The binder covers a patch of a DUF3888 domain-containing protein where several strands meet their connecting loops. The strands offer aromatic and small nonpolar side chains, with charged groups alongside. The loops offer arginines and, in a glycine-rich stretch, exposed backbone.

Target sequence: MMKLLFIFFISTYLSVASAEQVVPSHVPVAVSDVKTYRIGKYIVKIIEYNTRAEDQLVMELFVPPEYKFIQRRVINKINVNIYGKDQVQDFRDTAGVFFKNIKVEEEIIKFQVEFYVRRGSGYYISECVVDVNSGSLPEPVCRHIPEDE

The starting design is a 78-residue minibinder that meets this surface with two helices: DELLDYLRNIARILQRIKEKNGRPLTLDEVRRVISTYFGVTDDDPGVEEIIKLLEEKGYIKIIIDDDDDDYEVEVKPV

A model of the two together, with the target as the first chain:
Amino acid sequence: MMKLLFIFFISTYLSVASAEQVVPSHVPVAVSDVKTYRIGKYIVKIIEYNTRAEDQLVMELFVPPEYKFIQRRVINKINVNIYGKDQVQDFRDTAGVFFKNIKVEEEIIKFQVEFYVRRGSGYYISECVVDVNSGSLPEPVCRHIPEDE
Amino acid sequence: DELLDYLRNIARILQRIKEKNGRPLTLDEVRRVISTYFGVTDDDPGVEEIIKLLEEKGYIKIIIDDDDDDYEVEVKPV
Repeated sequence: MMKLLFIFFISTYLSVASAEQVVPSHVPVAVSDVKTYRIGKYIVKIIEYNTRAEDQLVMELFVPPEYKFIQRRVINKINVNIYGKDQVQDFRDTAGVFFKNIKVEEEIIKFQVEFYVRRGSGYYISECVVDVNSGSLPEPVCRHIPEDE
Repeated sequence: DELLDYLRNIARILQRIKEKNGRPLTLDEVRRVISTYFGVTDDDPGVEEIIKLLEEKGYIKIIIDDDDDDYEVEVKPV
């Protein structure tokens, strides 16, 4: 991670591109990692950001052979059930959010979201899945991983 | 106690940022984590008090660079 990228996470110089424009290979400064996965006949790029520059995980779906861009899914909040209570956790309302254990099993993208409660003494881990089987990037389905007993 | 839990959580957040960025944090970055955690501004006097407590507990070490005033922060394992 370059020191300059962290400094710029509070900068507003990232341009808003025209809608539906295919992003060229040039990577915006706030991005910390881009991984490419082949999932069935599709290609999915998973884009991670410097912590606190963007509290989000982004997925982009492409169709070979021309690698036509089809869909962008911005994951900046999740629906979770924590101890029997359904809730929407917006990542902007946390003290920090981290995406980890990102992997692809068959046509399912799995990842974990670790988030810290503001003014709280704990953190939560949710396991999320995105099923690409339908040829789209649906909203992630997330479940809370309970603390050890 | 509650304060110790807050310090541990802040230290864990700092450690995760260090791991993600692959470099030491600057002192300004540490201030931002603390201010965000408590919902205050970066210059709130309480932010500096938390930094002192993190240092006293051994969770961070402030490294002074004699070439400029851009302090680096070594984050210790929790």

All structures and binding outcomes described here are computed, and none has been measured in a laboratory. Each round alters the best design so far, called the reference.

## Round 1: position 16

p.Arg16Trp — predicted call: worse. In the reference, Arg16 on the binder's first helix lies against target Phe98 and forms a salt bridge with target Glu114, despite the like charge of target Lys100 nearby. Tryptophan cannot form that bridge, which may account for the loss, although its own placement is too uncertain to interpret. Arg16 stays.

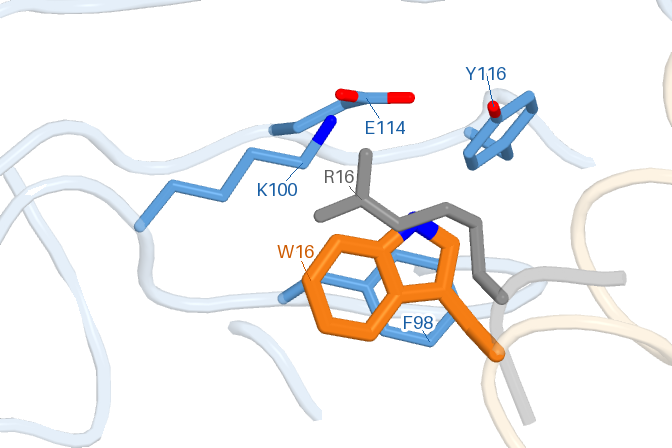
The p.Arg16Trp change, with the old side chain in gray, the new one in orange, and target Phe98, Lys100, Glu114 and Tyr116 in blue. The close-ups each come from a single predicted structure, whose polar contacts are dashed; a bond that most other predictions lack is treated as absent in the text.

## Round 2: positions 32, 37 and 39

Predicted affinity for the target after p.Arg32Trp/p.Tyr37Phe/p.Gly39Asp: greatly improved. On the binder's second helix, Arg32 has no lasting contact, whereas Trp32 rests against target Arg52. Phe37 keeps the tyrosine's packing against target Ala95 and Arg119 and its main-chain hydrogen bond to Arg119. Lacking the hydroxyl, it packs against target Gly120 instead of hydrogen bonding to it.

In the following binder loop, Asp39 adds a salt bridge to target Arg118, and elsewhere binder Arg16 settles against target Glu114. Removing a positive charge and adding a negative one plausibly suits these arginine-bearing loops, but no single change can take the credit. All three enter the reference.

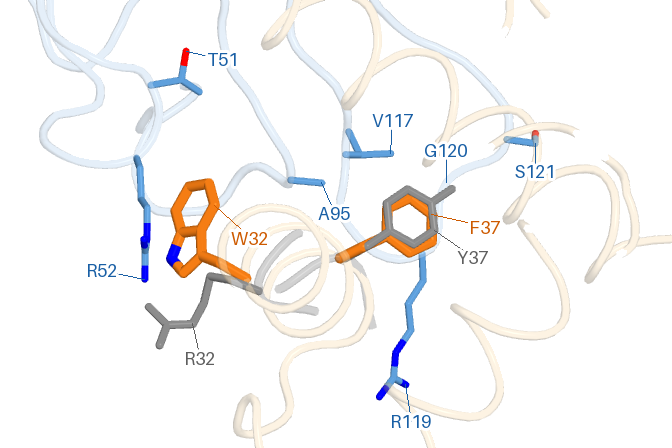
The p.Tyr37Phe and p.Arg32Trp changes, with target residues including Arg52, Ala95, Arg119 and Gly120.

## Round 3: positions 12, 17 and 39

Adding p.Arg12Trp/p.Ile17Met/p.Asp39Glu to the binder is expected to make binding weaker. Trp12 lies against target Tyr116 and Tyr123, as the arginine does. Met17 keeps target Thr51 but loses Phe98, and Glu39 touches target Arg118 without the former salt bridge. Binder Phe37 also leaves target Ala95. The cost could lie in packing, charge pairing or both, and the reference stands.

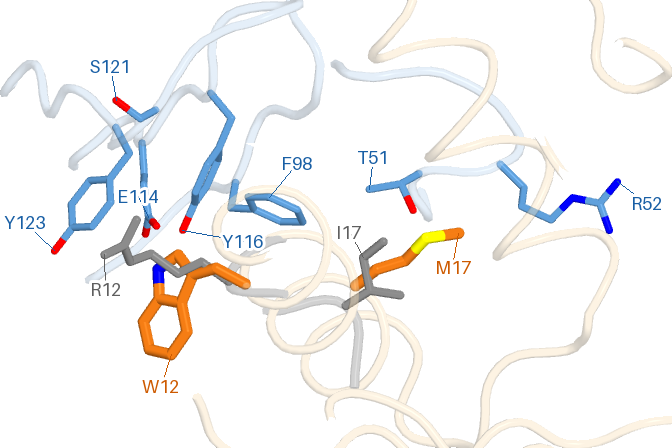
The p.Arg12Trp and p.Ile17Met changes, with target residues including Thr51, Phe98, Tyr116 and Tyr123.

## Round 4: positions 5, 12 and 38

As for p.Asp5Glu/p.Arg12Met/p.Phe38His, the binder ends up with far worse predicted binding. Glu5 loses the aspartate's contact with target Ser121, and Met12 lets go of target Tyr116 and Tyr123. His38 preserves the backbone hydrogen bond to target Arg119. Binder Tyr6 and Asn9 lose hydrogen bonds to the target's glycine-rich loop, while binder Arg16 and Asn21 gain others farther along. The early turns of the first helix appear to loosen, and the changes are dropped.

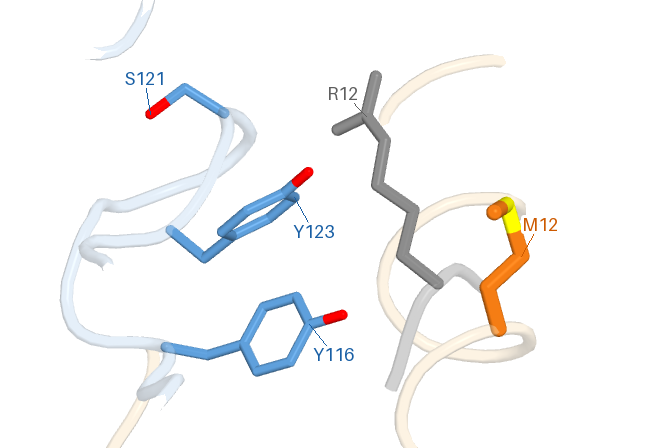
The p.Arg12Met change beside target Tyr116, Ser121 and Tyr123.

## Round 5: positions 6, 12 and 38

Computed annotation for p.Tyr6His/p.Arg12Glu/p.Phe38Arg: affinity-reducing. His6 gives up the tyrosine's hold on target Arg119 and Gly120. Glu12 only grazes target Tyr116 and misses Tyr123, and Arg38 lacks the backbone bond to target Arg119. A new hydrogen bond from binder Arg16 to target Tyr116 apparently cannot offset losses at every changed site. Nothing is carried forward.

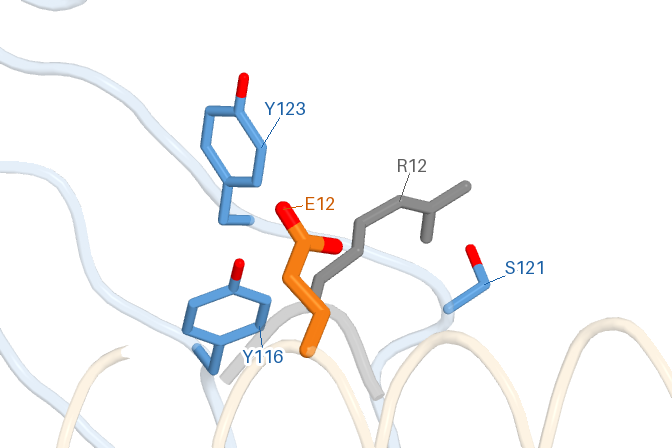
The p.Arg12Glu change beside target Tyr116, Ser121 and Tyr123.

## Round 6: position 21

Following p.Asn21Glu, the binder's predicted affinity increases over that of the reference. At the end of the first helix, Asn21 just brushes target Asn50. The longer glutamate also reaches target Thr51, though lightly, and binder Lys20 comes to rest against Asn50. These modest contacts do not fully explain the gain. Glu21 joins the reference.

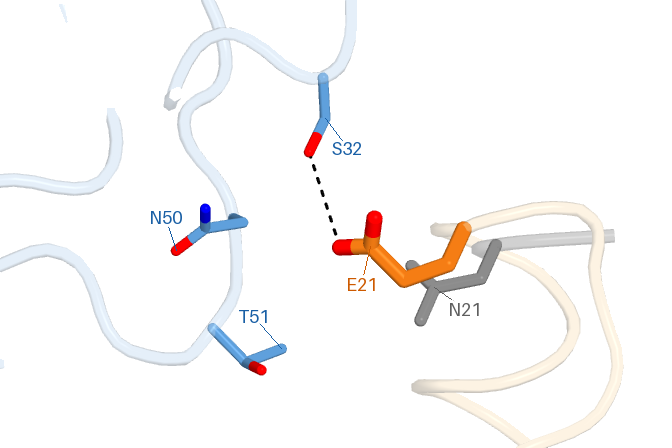
The p.Asn21Glu change beside target Ser32, Asn50 and Thr51.

## Round 7: positions 16, 17 and 21

p.Arg16Thr/p.Ile17Trp/p.Glu21His — predicted call: far worse. Thr16 still touches target Phe98 but forfeits the salt bridge to Glu114. Trp17 leaves target Phe98 and lies against Thr51 and Arg52, and both Trp17 and His21 hydrogen bond to the backbone of target Asn50. The missing bridge echoes round 1, though its share of the loss is unknown. The reference is retained.

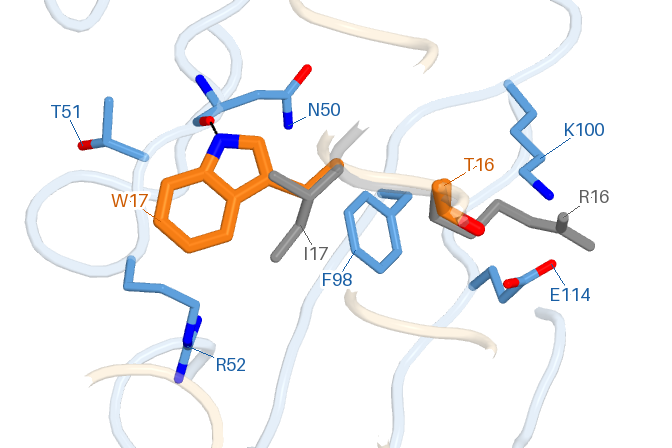
The p.Arg16Thr and p.Ile17Trp changes, with target residues including Asn50, Thr51, Phe98 and Glu114.

## Round 8: position 14

Predicted affinity for the target after p.Leu14Ala: essentially unchanged. Neither side chain makes sustained contact with the target, which probably explains why shortening this first-helix residue matters so little. Leu14 stays.

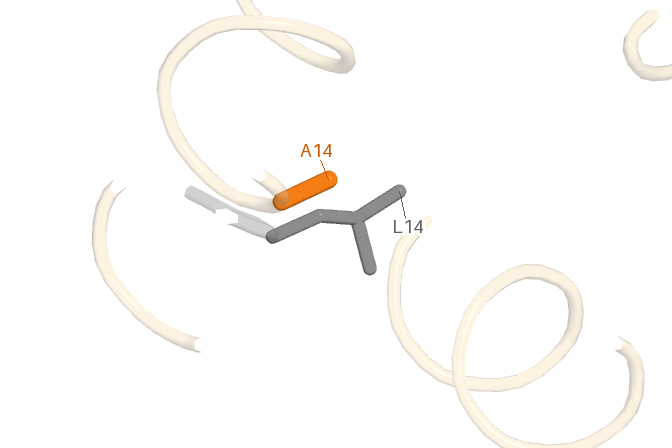
The p.Leu14Ala change, with no target residue near enough to be drawn.

## Round 9: position 13

Adding p.Ile13Phe is predicted to make binding much weaker. Ile13 sits in the middle of the first helix's contact face, against target Ala95, Phe98 and Tyr116. Phenylalanine keeps these partners and adds target Gly96. However, binder Asp5 leaves target Ser121, and binder Asn9 loses its hydrogen bond to target Gly120 and its packing against Gly122. The larger ring may wedge the helix away from that loop, so Ile13 remains.

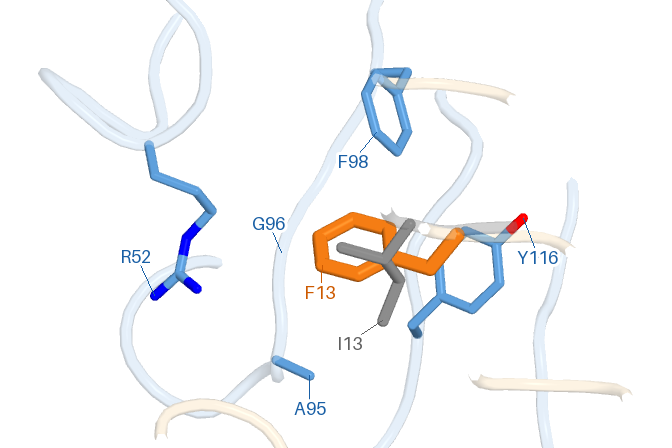
The p.Ile13Phe change, with target residues including Ala95, Gly96, Phe98 and Tyr116.

## Round 10: position 32

With p.Trp32Gln, the modelled binder ends up binding about as well as before. Glutamine loses the indole's contact with target Arg52, while binder Glu29 forms a salt bridge to that arginine. Either the tryptophan contributes little or the bridge compensates for it. The reference keeps Trp32.

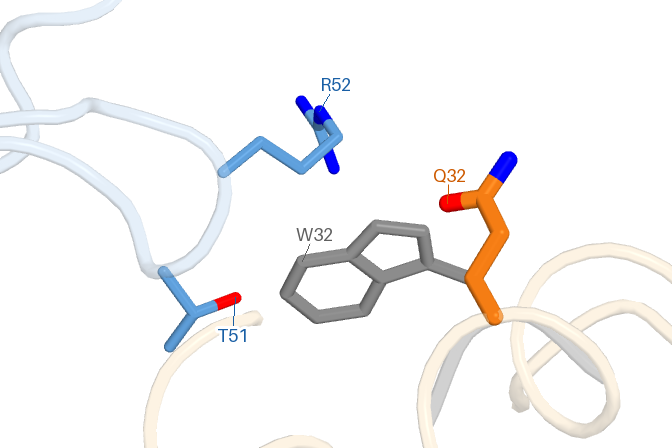
The p.Trp32Gln change beside target Thr51 and Arg52.

## Round 11: positions 5, 12 and 37

Computed annotation for p.Asp5Thr/p.Arg12Ser/p.Phe37Gln: strongly affinity-reducing. Thr5 retains only faint contact with target Ser121, and Ser12 skims target Tyr116 without reaching Tyr123. Gln37 hydrogen bonds to the backbone of target Arg119 and Gly120 but lacks the ring's packing against them and Ala95. Polar bonds seem a poor substitute for the surface lost across these sites, and the changes are discarded.

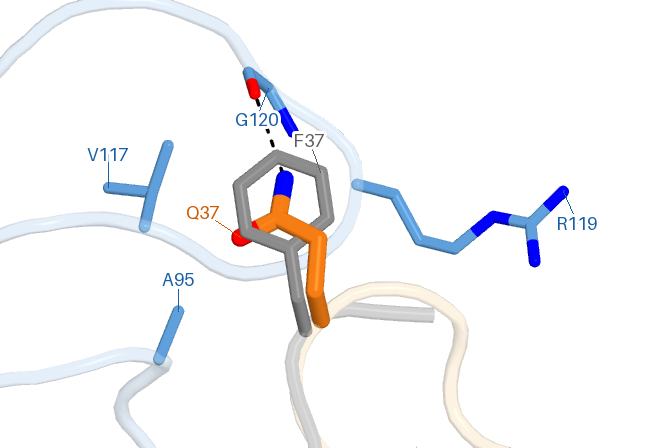
The p.Phe37Gln change beside target Ala95, Val117, Arg119 and Gly120.

## Round 12: position 28

Following p.Asp28Glu, predicted affinity is maintained at about the level of the reference. Asp28, on the second helix, has no regular partner, whereas the longer glutamate forms a salt bridge with target Arg52. An ion pair can cost as much in lost hydration and side-chain freedom as it returns, which may be the case here. Asp28 stays.

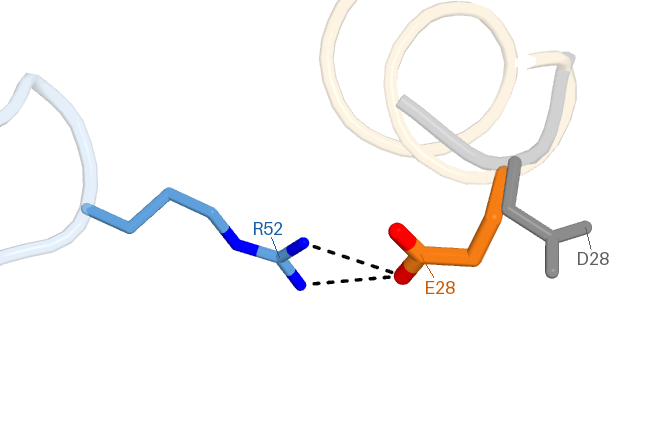
The p.Asp28Glu change beside target Arg52.

## Round 13: position 9

p.Asn9Tyr — predicted call: worse. The compact amide of Asn9 hydrogen bonds to the backbone of target Gly120 and Gly122. Tyrosine covers more of the loop and trades the Gly120 bond for one to target Val117. Meanwhile binder Ile13 loses target Ala95 and Phe98, and binder Asp5 loses target Ser121. As in round 9, added bulk seems to unseat its neighbours. Asn9 is kept.

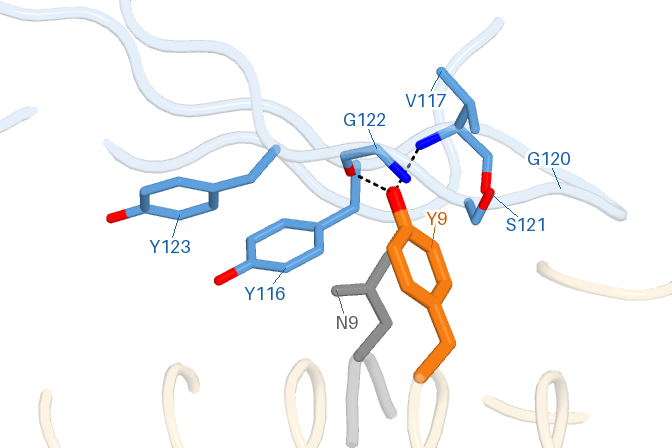
The p.Asn9Tyr change, with target residues including Tyr116, Val117, Gly120 and Gly122.

## Round 14: position 37

Predicted affinity for the target after p.Phe37Leu: sharply reduced. Leucine preserves contact with target Ala95 and the main-chain bond to Arg119, but no longer packs against Arg119 or Gly120. Binder Tyr6 also loses its hold on target Arg119. This isolated change suggests that hydrophobicity is not enough and that the loop needs the reach and flat face of a ring. Phe37 stays.

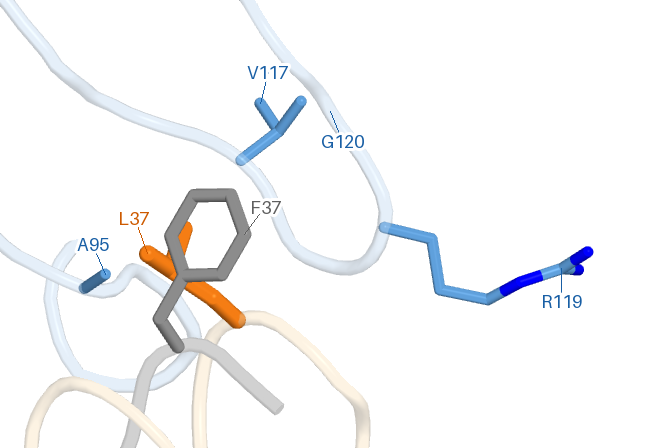
The p.Phe37Leu change beside target Ala95, Val117, Arg119 and Gly120.

## Round 15: position 29

Adding p.Glu29Asp is expected to make binding tighter. In the reference, Glu29 on the second helix has no persistent target contact. Asp29 forms a salt bridge with target Arg52, binder Asp28 now pairs with it too, and binder Glu21 closes on target Asn50. Since the charge is unchanged, the gain probably reflects better placement of the carboxylate on a shorter, less flexible side chain. Asp29 enters the reference.

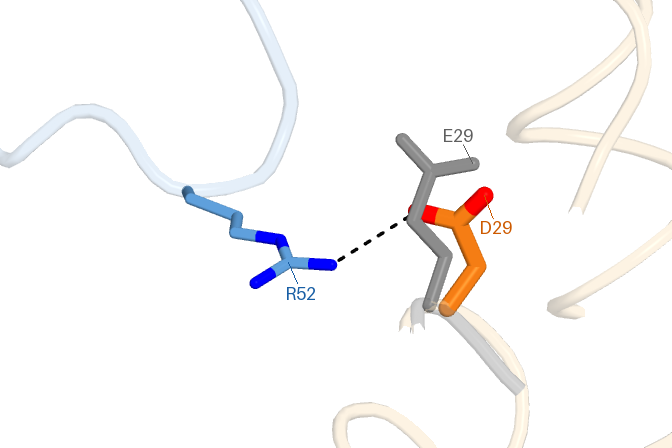
The p.Glu29Asp change beside target Arg52.

## Round 16: position 12

As for p.Arg12Glu alone, the binder is predicted to end up binding worse. Glu12 touches and hydrogen bonds to target Tyr116 but loses Tyr123. Binder Ile13 also slips off target Phe98, and binder Arg16 stops packing against target Glu114. Arginine's length and positive charge may both suit these tyrosine rings, and Arg12 is retained.

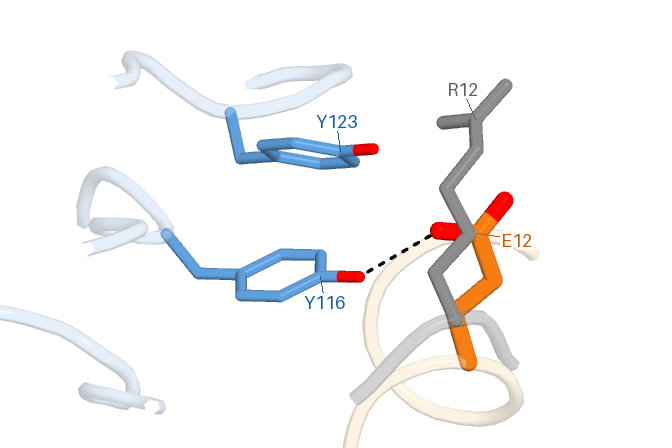
The p.Arg12Glu change beside target Tyr116 and Tyr123.

## Round 17: position 28

Computed annotation for p.Asp28Asn: affinity-neutral. The amide gives up the salt bridge to target Arg52 and only glances off that side chain. Together with round 12, this suggests that a bridge from position 28 is worth little, whether gained or lost. Asp28 remains.

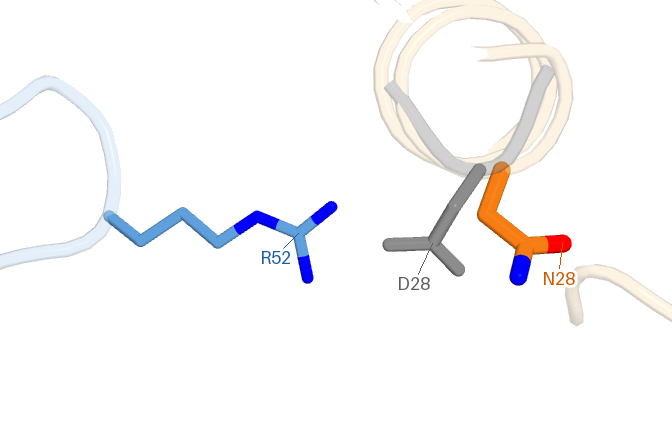
The p.Asp28Asn change beside target Arg52.

## The design and its target

The best design is the one from round 15. It carries p.Asn21Glu/p.Glu29Asp/p.Arg32Trp/p.Tyr37Phe/p.Gly39Asp and is predicted to bind far better than the starting design, through a confidently modelled interface.

Final sequence: DELLDYLRNIARILQRIKEKEGRPLTLDDVRWVISTFFDVTDDDPGVEEIIKLLEEKGYIKIIIDDDDDDYEVEVKPV

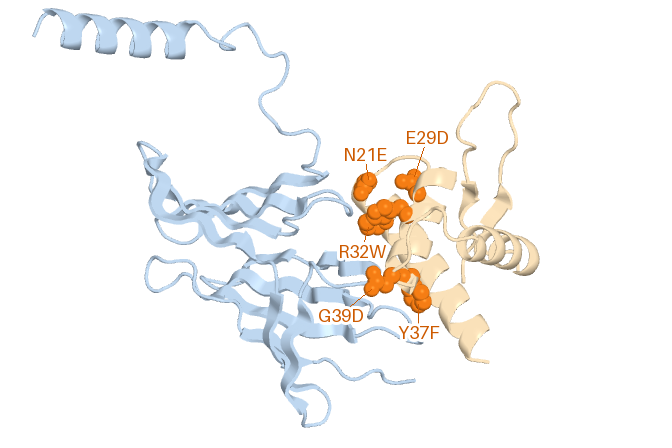
The whole final complex, with the target in pale blue, the binder in pale orange and the side chains that differ from the start as orange spheres.

Along the binder's first helix, the predictions favor a small amide at position 9 for the backbone of the target's glycine-rich loop, with binder Asp5 and Tyr6 alongside. They favor a compact aliphatic residue at 13 against target Ala95, Phe98 and Tyr116. Arginine is preferred at 12, across target Tyr116 and Tyr123, and at 16, paired with target Glu114. Glutamate is favored at 21, beside target Asn50 and Thr51. Binder Ile17 links target Thr51 and Phe98, though it is never varied alone.

On the second helix, they favor phenylalanine at 37 against target Ala95, Arg119 and Gly120, and aspartate at 29 facing target Arg52. Binder Asp39 appears to suit target Arg118, on evidence from combined changes only. Binder positions 14, 28 and 32 tolerate the substitutions tried.

The predictions argue against aromatic bulk at 9 or 13, removing the ring at 37, and giving up the arginine at 12 or 16. On this surface, a new contact seems to be a poor bargain when it pulls neighbouring residues off the glycine-rich loop or the nonpolar patch beside it.